Interviewer: The starting design is a nanobody of 120 residues, directed at a thioredoxin domain-containing protein.

The target sequence: MKVLKFGAVWCTGCIVMKPIWAEIEEEIPELKAEYFDYDENPEEIKKWDIGDEIPVFIFLDKEGKEFNRVVGQRSKEELVKFVKENLQK

The starting nanobody: EVQLVESGGGVVQPGGSLRLSCAASGFTVRDYFMSWVRQAPGKGPEWVSSILPGDGTTLYADSVKGRFTISRDNSKNTLYLQMNSLRPEDTALYYCAKESKDIPYRLAYSSQGTLVTVSS

The two are predicted to dock like this:
Amino acid sequence: MKVLKFGAVWCTGCIVMKPIWAEIEEEIPELKAEYFDYDENPEEIKKWDIGDEIPVFIFLDKEGKEFNRVVGQRSKEELVKFVKENLQK
Amino acid sequence: EVQLVESGGGVVQPGGSLRLSCAASGFTVRDYFMSWVRQAPGKGPEWVSSILPGDGTTLYADSVKGRFTISRDNSKNTLYLQMNSLRPEDTALYYCAKESKDIPYRLAYSSQGTLVTVSS
Repeated sequence: MKVLKFGAVWCTGCIVMKPIWAEIEEEIPELKAEYFDYDENPEEIKKWDIGDEIPVFIFLDKEGKEFNRVVGQRSKEELVKFVKENLQK
Repeated sequence: EVQLVESGGGVVQPGGSLRLSCAASGFTVRDYFMSWVRQAPGKGPEWVSSILPGDGTTLYADSVKGRFTISRDNSKNTLYLQMNSLRPEDTALYYCAKESKDIPYRLAYSSQGTLVTVSS
């Protein structure tokens, strides 16, 4: 399982989510993560069909196929539960 | 009219310290998500630090954590950035930014900023 994180410097929800993801990734070291700045990565924005609302978190299975996405802020508890339930994907 | 006026930049040697100020008018700093953002020559903007409305929870980029401190003085309606142990890579134009309640989840930057140069 891998998470693609899309955010921007001007995005307050993206800023708030940074330490939340840092804690999650420390607690679940087997989770792979990659960050893409919305303004600096137009090719990834187009590839993953990222709209105007960020942050966006895209969850990929072991084959790199999207199986879920979340738009907007989420609590640490909600994300940890989701990641743990789907870690084997 | 919302105004943000940055000051306190300058030229400093590596290892030195500077304190940036952002005097705000037209709104109450305590009520908004407030940030410092910097932009080095030829690079895109980089988020540095934020302070949340109300209780004042603070957030820092990894690159400045332990060296920079964001604070505010609600009686002076002013945001601060204390920068210690400065490095050449901290050289940038520093902006204070206010969350827009009209366009939620977005920061508005000032047009000028304050220049920090860390050089021998």

How does the nanobody sit on its target?

Designer: All the structures and binding effects discussed here come from computation, not measurement. Numbering runs sequentially along each chain, without an antibody scheme. The nanobody's F33, W47 and L59 cover a helical patch made of the target's T12, I15, V16 and K18, while its V37 meets the target's V9. From the CDR3 loop, E99, Y105, R106 and L107 gather around the target's W10 and T12. Each trial changes the incumbent, meaning the best design so far, and is compared with it.

Interviewer: The first change is Y105->L. The tyrosine's backbone forms a hydrogen bond with the backbone of the target's T12. What happens?

Designer: The predicted effect is negative, and the starting design stays. The variant has no reliable placement on the target. Leucine could make the same backbone bond, so that contact doesn't explain the loss.

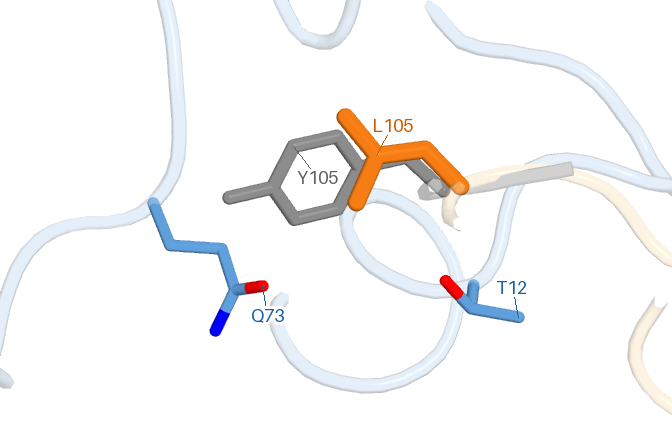
Y105->L beside the target's T12 and Q73, with the old side chain gray, the new one orange and target residues blue. In every panel, a dashed line is a polar contact in that particular model; the text counts only contacts that most of the models share.

Interviewer: What about L107->T? This leucine lies against the target's W10 and T12, and shares a backbone hydrogen bond with W10.

Designer: Predicted affinity decreases sharply, and the new contacts are uncertain. Threonine is shorter and more polar, so it probably cannot supply the hydrophobic surface that leucine offers the tryptophan.

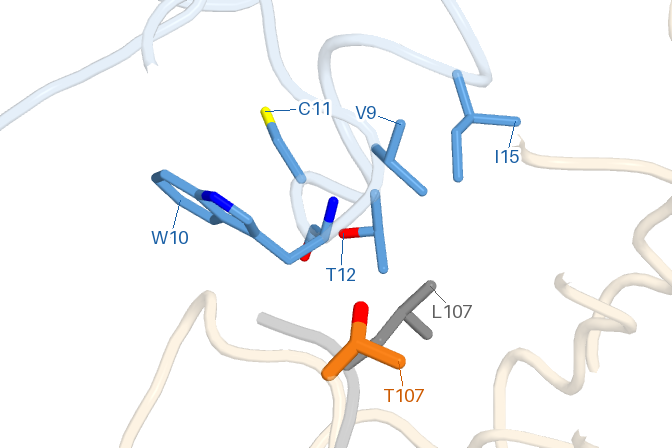
L107->T, laid onto the incumbent's pose, with the target's V9, W10, C11, T12 and I15.

Interviewer: In CDR1, F33->T replaces a ring that touches the target's T12, I15 and V16. How does that fare?

Designer: It is predicted to bind far worse, with no dependable arrangement of the complex. A phenyl ring can span neighbouring side chains on a helix, and threonine likely lacks the reach.

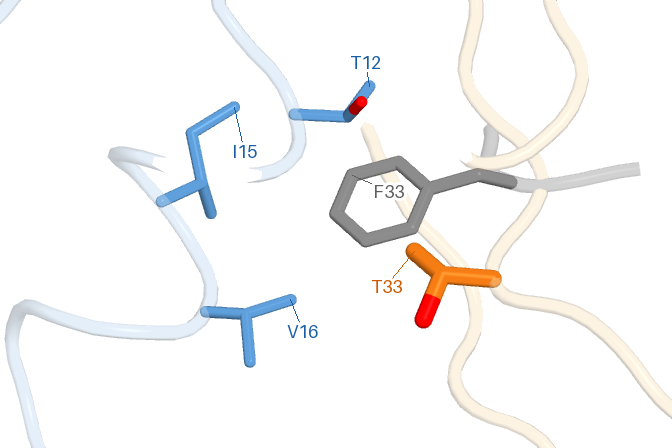
F33->T with the target's T12, I15 and V16.

Interviewer: The nanobody's S50, at the start of CDR2, only grazes the target's I15. What does S50->W do?

Designer: Predicted affinity decreases. Where the tryptophan would settle is unclear, but it may crowd a region where the nanobody's F33, W47 and L59 already meet that isoleucine.

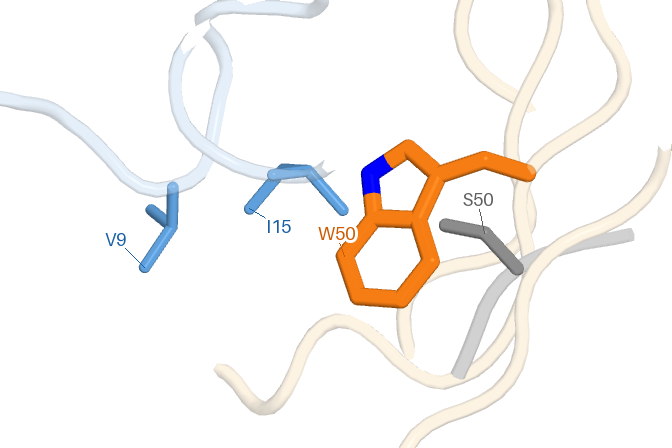
S50->W with the target's V9 and I15.

Interviewer: Y105->K puts lysine in place of the tyrosine whose backbone bonds to the target's T12. What is the result?

Designer: The predicted effect is positive, and K105 is carried forward in a new incumbent. The bond between the backbones persists, and the backbone at 105 gains further hydrogen bonding to T12. Since the lysine's charged tip has no evident partner, the benefit may come from how the loop settles.

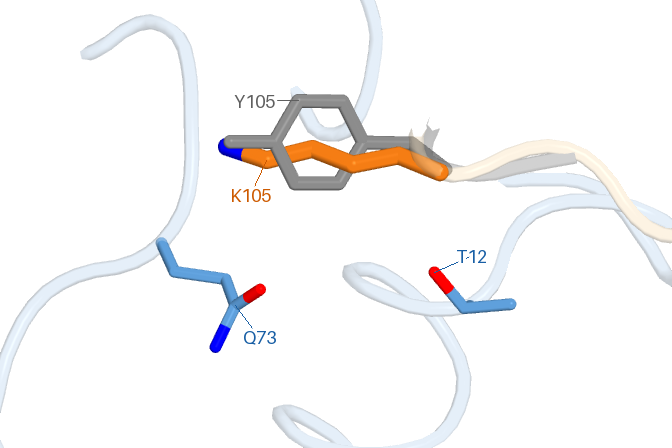
Y105->K with the target's T12 and Q73.

Interviewer: In this incumbent, L59, just past CDR2, rests on the target's I15 and V16. How does L59->W compare?

Designer: The predicted effect is strongly negative, and the variant cannot be placed with confidence. Tryptophan is hydrophobic too, but its broad, rigid ring probably fits these branched side chains less well than leucine does.

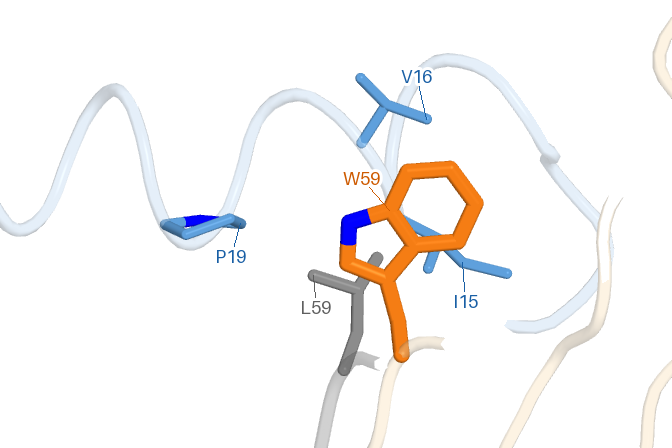
L59->W with the target's I15, V16 and P19.

Interviewer: In CDR3, R106 lies against the target's W10. What comes of R106->Y?

Designer: That variant is predicted to bind much worse, and its contacts can't be trusted. Arginine can bend to follow a tryptophan's surface, whereas a stiff tyrosine ring may be unable to find a suitable angle.

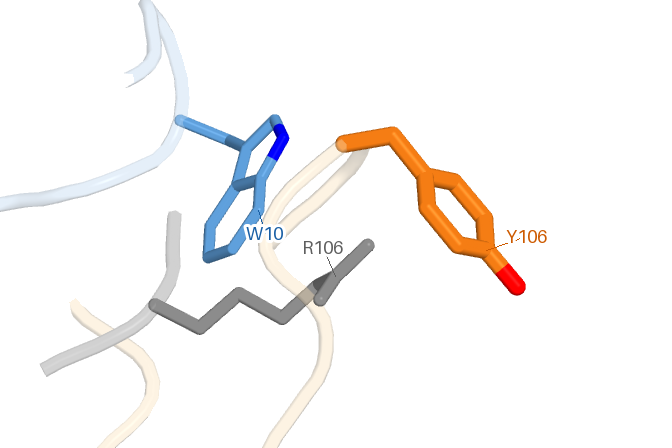
R106->Y, superimposed on the incumbent's pose, with the target's W10.

Interviewer: L59->D puts an acid where leucine touches the target's I15 and V16. What follows?

Designer: A large decrease in predicted affinity, with no convincing binding geometry. Aspartate is shorter and its charge is costly to shield from water, so it is probably a poor partner for these nonpolar residues.

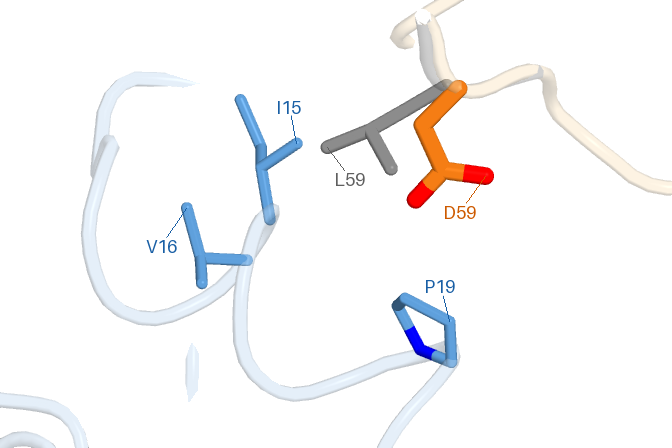
L59->D, laid onto the incumbent's pose, with the target's I15, V16 and P19.

Interviewer: And L107->V, at the leucine that contacts the target's W10 and T12?

Designer: It is predicted to bind far worse. No reliable complex emerges, but the result suggests that being nonpolar is not enough here. Like threonine, valine is shorter than leucine and branches right beside the backbone.

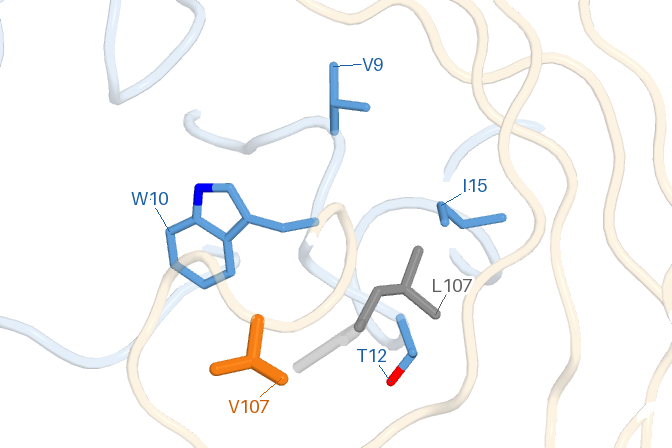
L107->V, overlaid on the incumbent's pose, with the target's V9, W10, T12 and I15.

Interviewer: R106->Q exchanges the arginine on the target's W10 for a neutral amide. How does it do?

Designer: Predicted affinity decreases greatly, leaving the nanobody's position uncertain. Glutamine gives up both length and positive charge, either of which may help a side chain lie against an aromatic ring.

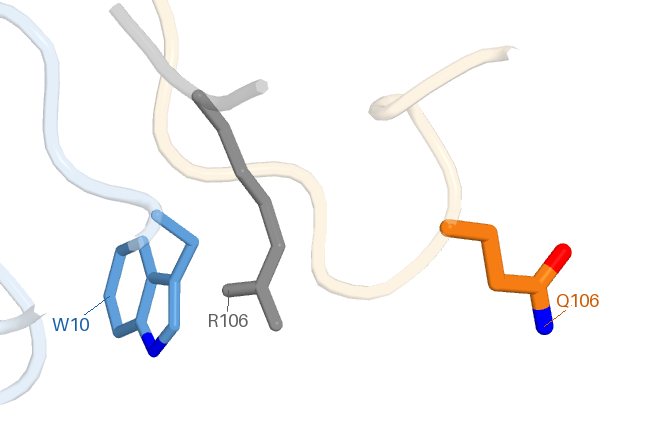
R106->Q, laid onto the incumbent's pose, with the target's W10.

Interviewer: K105->G removes the side chain from the residue whose backbone bonds to the target's T12. What is the effect?

Designer: The variant is predicted to bind better, so the incumbent now carries G105. The hydrogen bonds to T12 are the same, and so don't account for the gain. This position seems to work through its backbone, and glycine's freedom may let the loop adopt the bonding geometry with less strain.

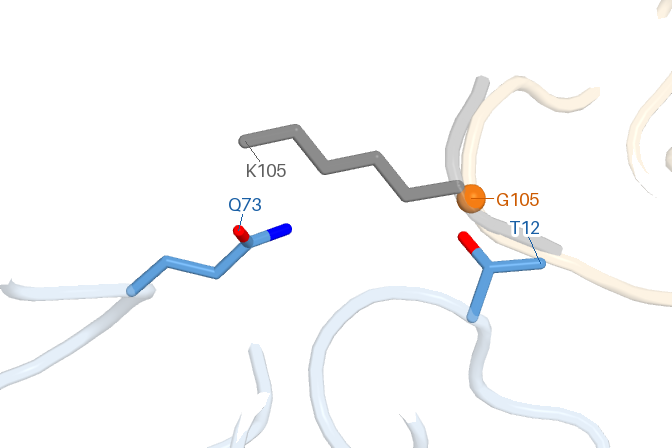
K105->G with the target's T12 and Q73.

Interviewer: On that background, L107->W enlarges the side chain next to the target's W10 and T12. Where does that lead?

Designer: To a strongly negative predicted effect, without a trustworthy picture of the interface. The indole may be too large for the space, which could also disturb the backbone bond to W10.

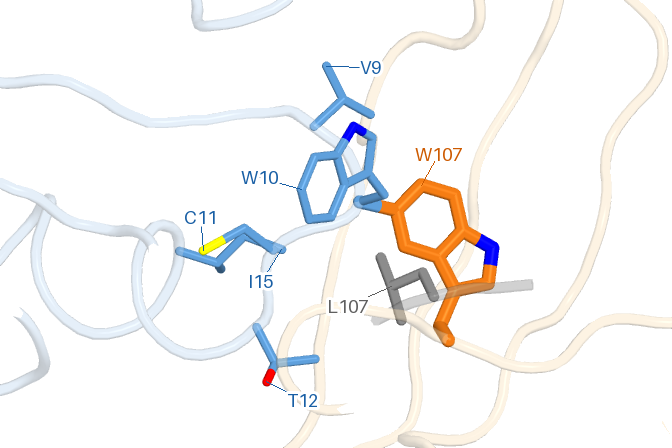
L107->W with the target's V9, W10, C11, T12 and I15.

Interviewer: What about F33->N, where the ring spans the target's T12, I15 and V16?

Designer: Predicted affinity decreases steeply. The new contacts are unresolved, but as with threonine, a small polar side chain probably leaves this mostly nonpolar patch poorly covered.

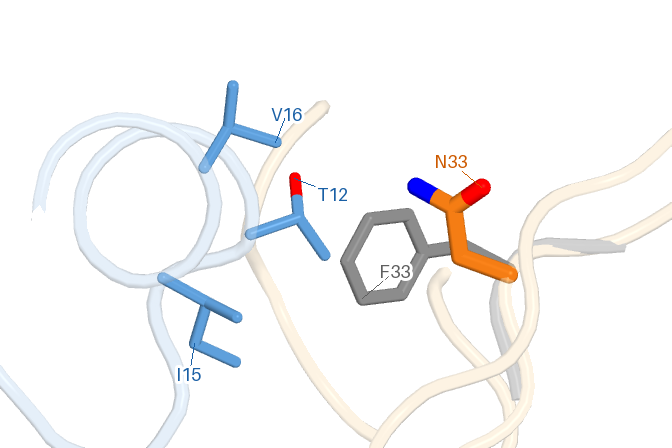
F33->N, superimposed on the incumbent's pose, with the target's T12, I15 and V16.

Interviewer: F33->H offers those same target residues a different aromatic ring. How does it compare?

Designer: It too is predicted to bind far worse, and has no well-defined placement. Histidine is smaller and more polar than phenylalanine, so the position appears to need size and hydrophobicity beyond simply having a ring.

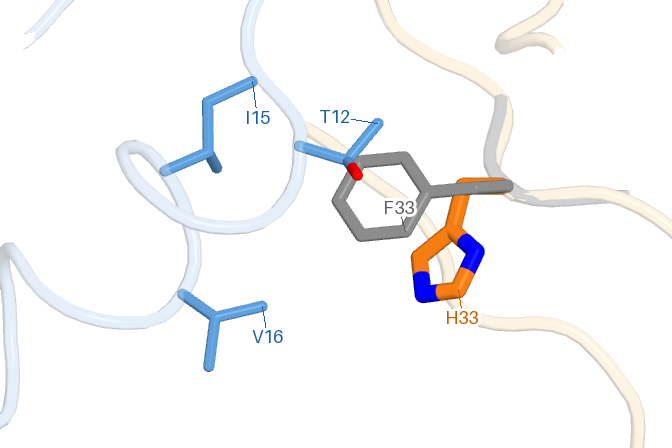
F33->H, overlaid on the incumbent's pose, with the target's T12, I15 and V16.

Interviewer: R106->L swaps the arginine against the target's W10 for a purely nonpolar residue. What happens?

Designer: The predicted effect is negative, though less so than with tyrosine or glutamine. Leucine still lies against W10. Its hydrocarbon may preserve part of the interaction while missing what arginine's reach or charge adds.

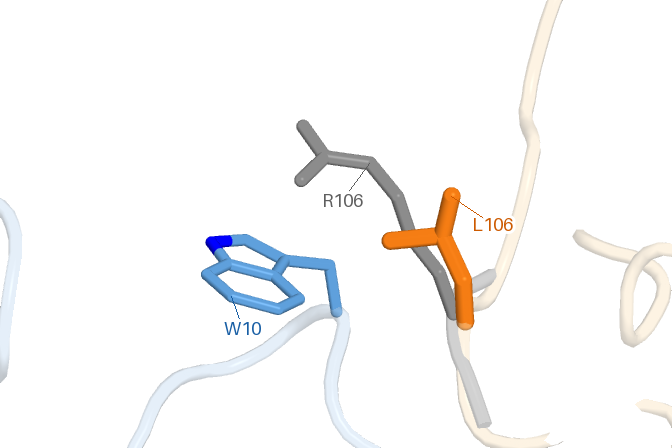
R106->L with the target's W10.

Interviewer: At the end of CDR3, Y109 makes only glancing contact with the target's V9 and W10. What does Y109->W give?

Designer: Predicted affinity increases, and W109 joins G105 in the incumbent. The new tryptophan packs against the target's W10. Its larger ring system likely bridges a gap that tyrosine leaves, adding to the cover from the nanobody's R106 and L107.

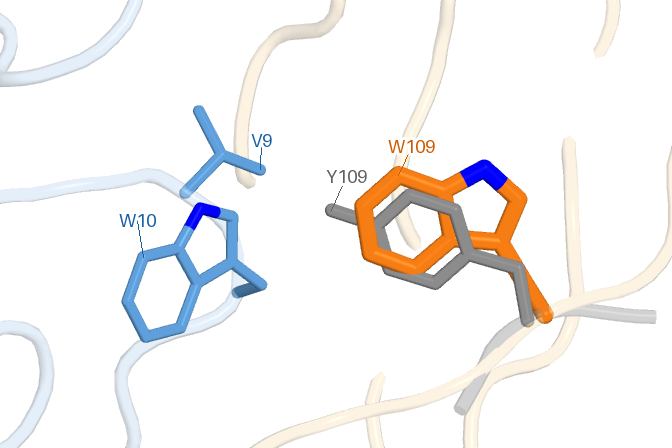
Y109->W with the target's V9 and W10.

Interviewer: L107->I substitutes an isomer for the leucine that touches the target's W10 and T12. What is the outcome?

Designer: The variant is predicted to bind much worse, and no credible pose shows its contacts. With size and hydrophobicity nearly unchanged, shape is the likely cause. Branching next to the backbone may spoil the packing or the hydrogen bond to W10.

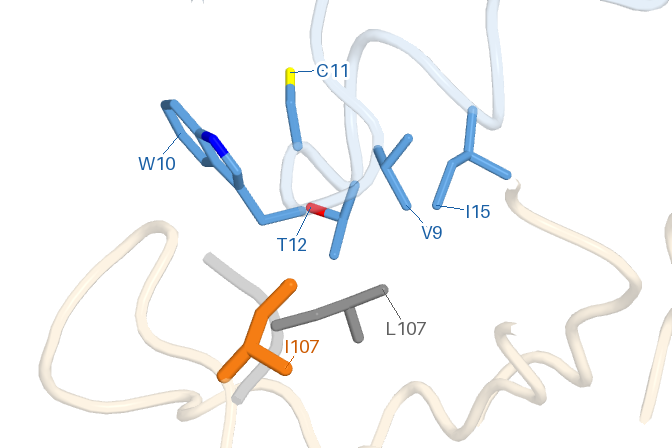
L107->I, laid onto the incumbent's pose, with the target's V9, W10, C11, T12 and I15.

Interviewer: And R106->K, again at the arginine that rests on the target's W10?

Designer: Predicted affinity is about unchanged, and the incumbent keeps R106. Lysine maintains the contact with W10. Taken with the other substitutions here, that suggests a preference for a long, flexible, positive side chain, possibly through attraction between the charge and the aromatic ring.

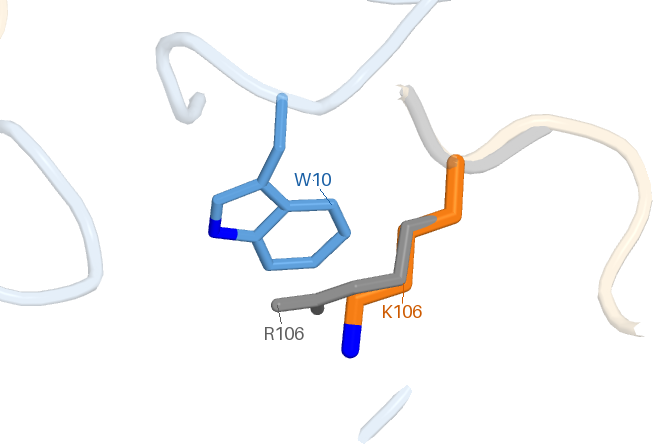
R106->K with the target's W10.

Interviewer: Which design is best overall?

Designer: The one carrying Y105->G + Y109->W relative to the start. It is predicted to bind far better than the starting design, with moderate confidence in the modelled interface.

Its sequence: EVQLVESGGGVVQPGGSLRLSCAASGFTVRDYFMSWVRQAPGKGPEWVSSILPGDGTTLYADSVKGRFTISRDNSKNTLYLQMNSLRPEDTALYYCAKESKDIPGRLAWSSQGTLVTVSS

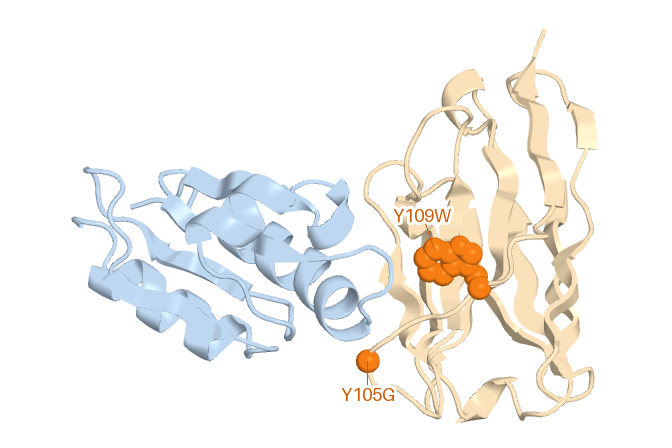
The whole final complex, with the target pale blue, the nanobody pale orange and the changes Y105->G + Y109->W marked by orange spheres.

Interviewer: What does this target want from a binder?

Designer: The predictions favor close coverage of two adjoining features, the loop around the target's W10 and the helical surface bearing its T12, I15 and V16.

Around W10, they favor leucine at the nanobody's position 107, which combines packing with a backbone hydrogen bond, along with arginine or lysine at 106 and tryptophan at 109. Position 105 bonds to the target's T12 through its backbone, and glycine does best among the residues tried. On the helix, they favor the hydrophobic side chains of phenylalanine at 33 and leucine at 59. The nanobody's V37, W47 and E99 also make contact, but no trial tests their preferences.

The predictions argue against smaller, more polar residues at 33, an acid at 59, leucine at 105, and tyrosine, glutamine or leucine at 106. At 107, even valine and isoleucine are costly. Added bulk depends on location: tryptophan is predicted to help at 109, where it can reach the target's W10, and is best avoided at 50, 59 and 107.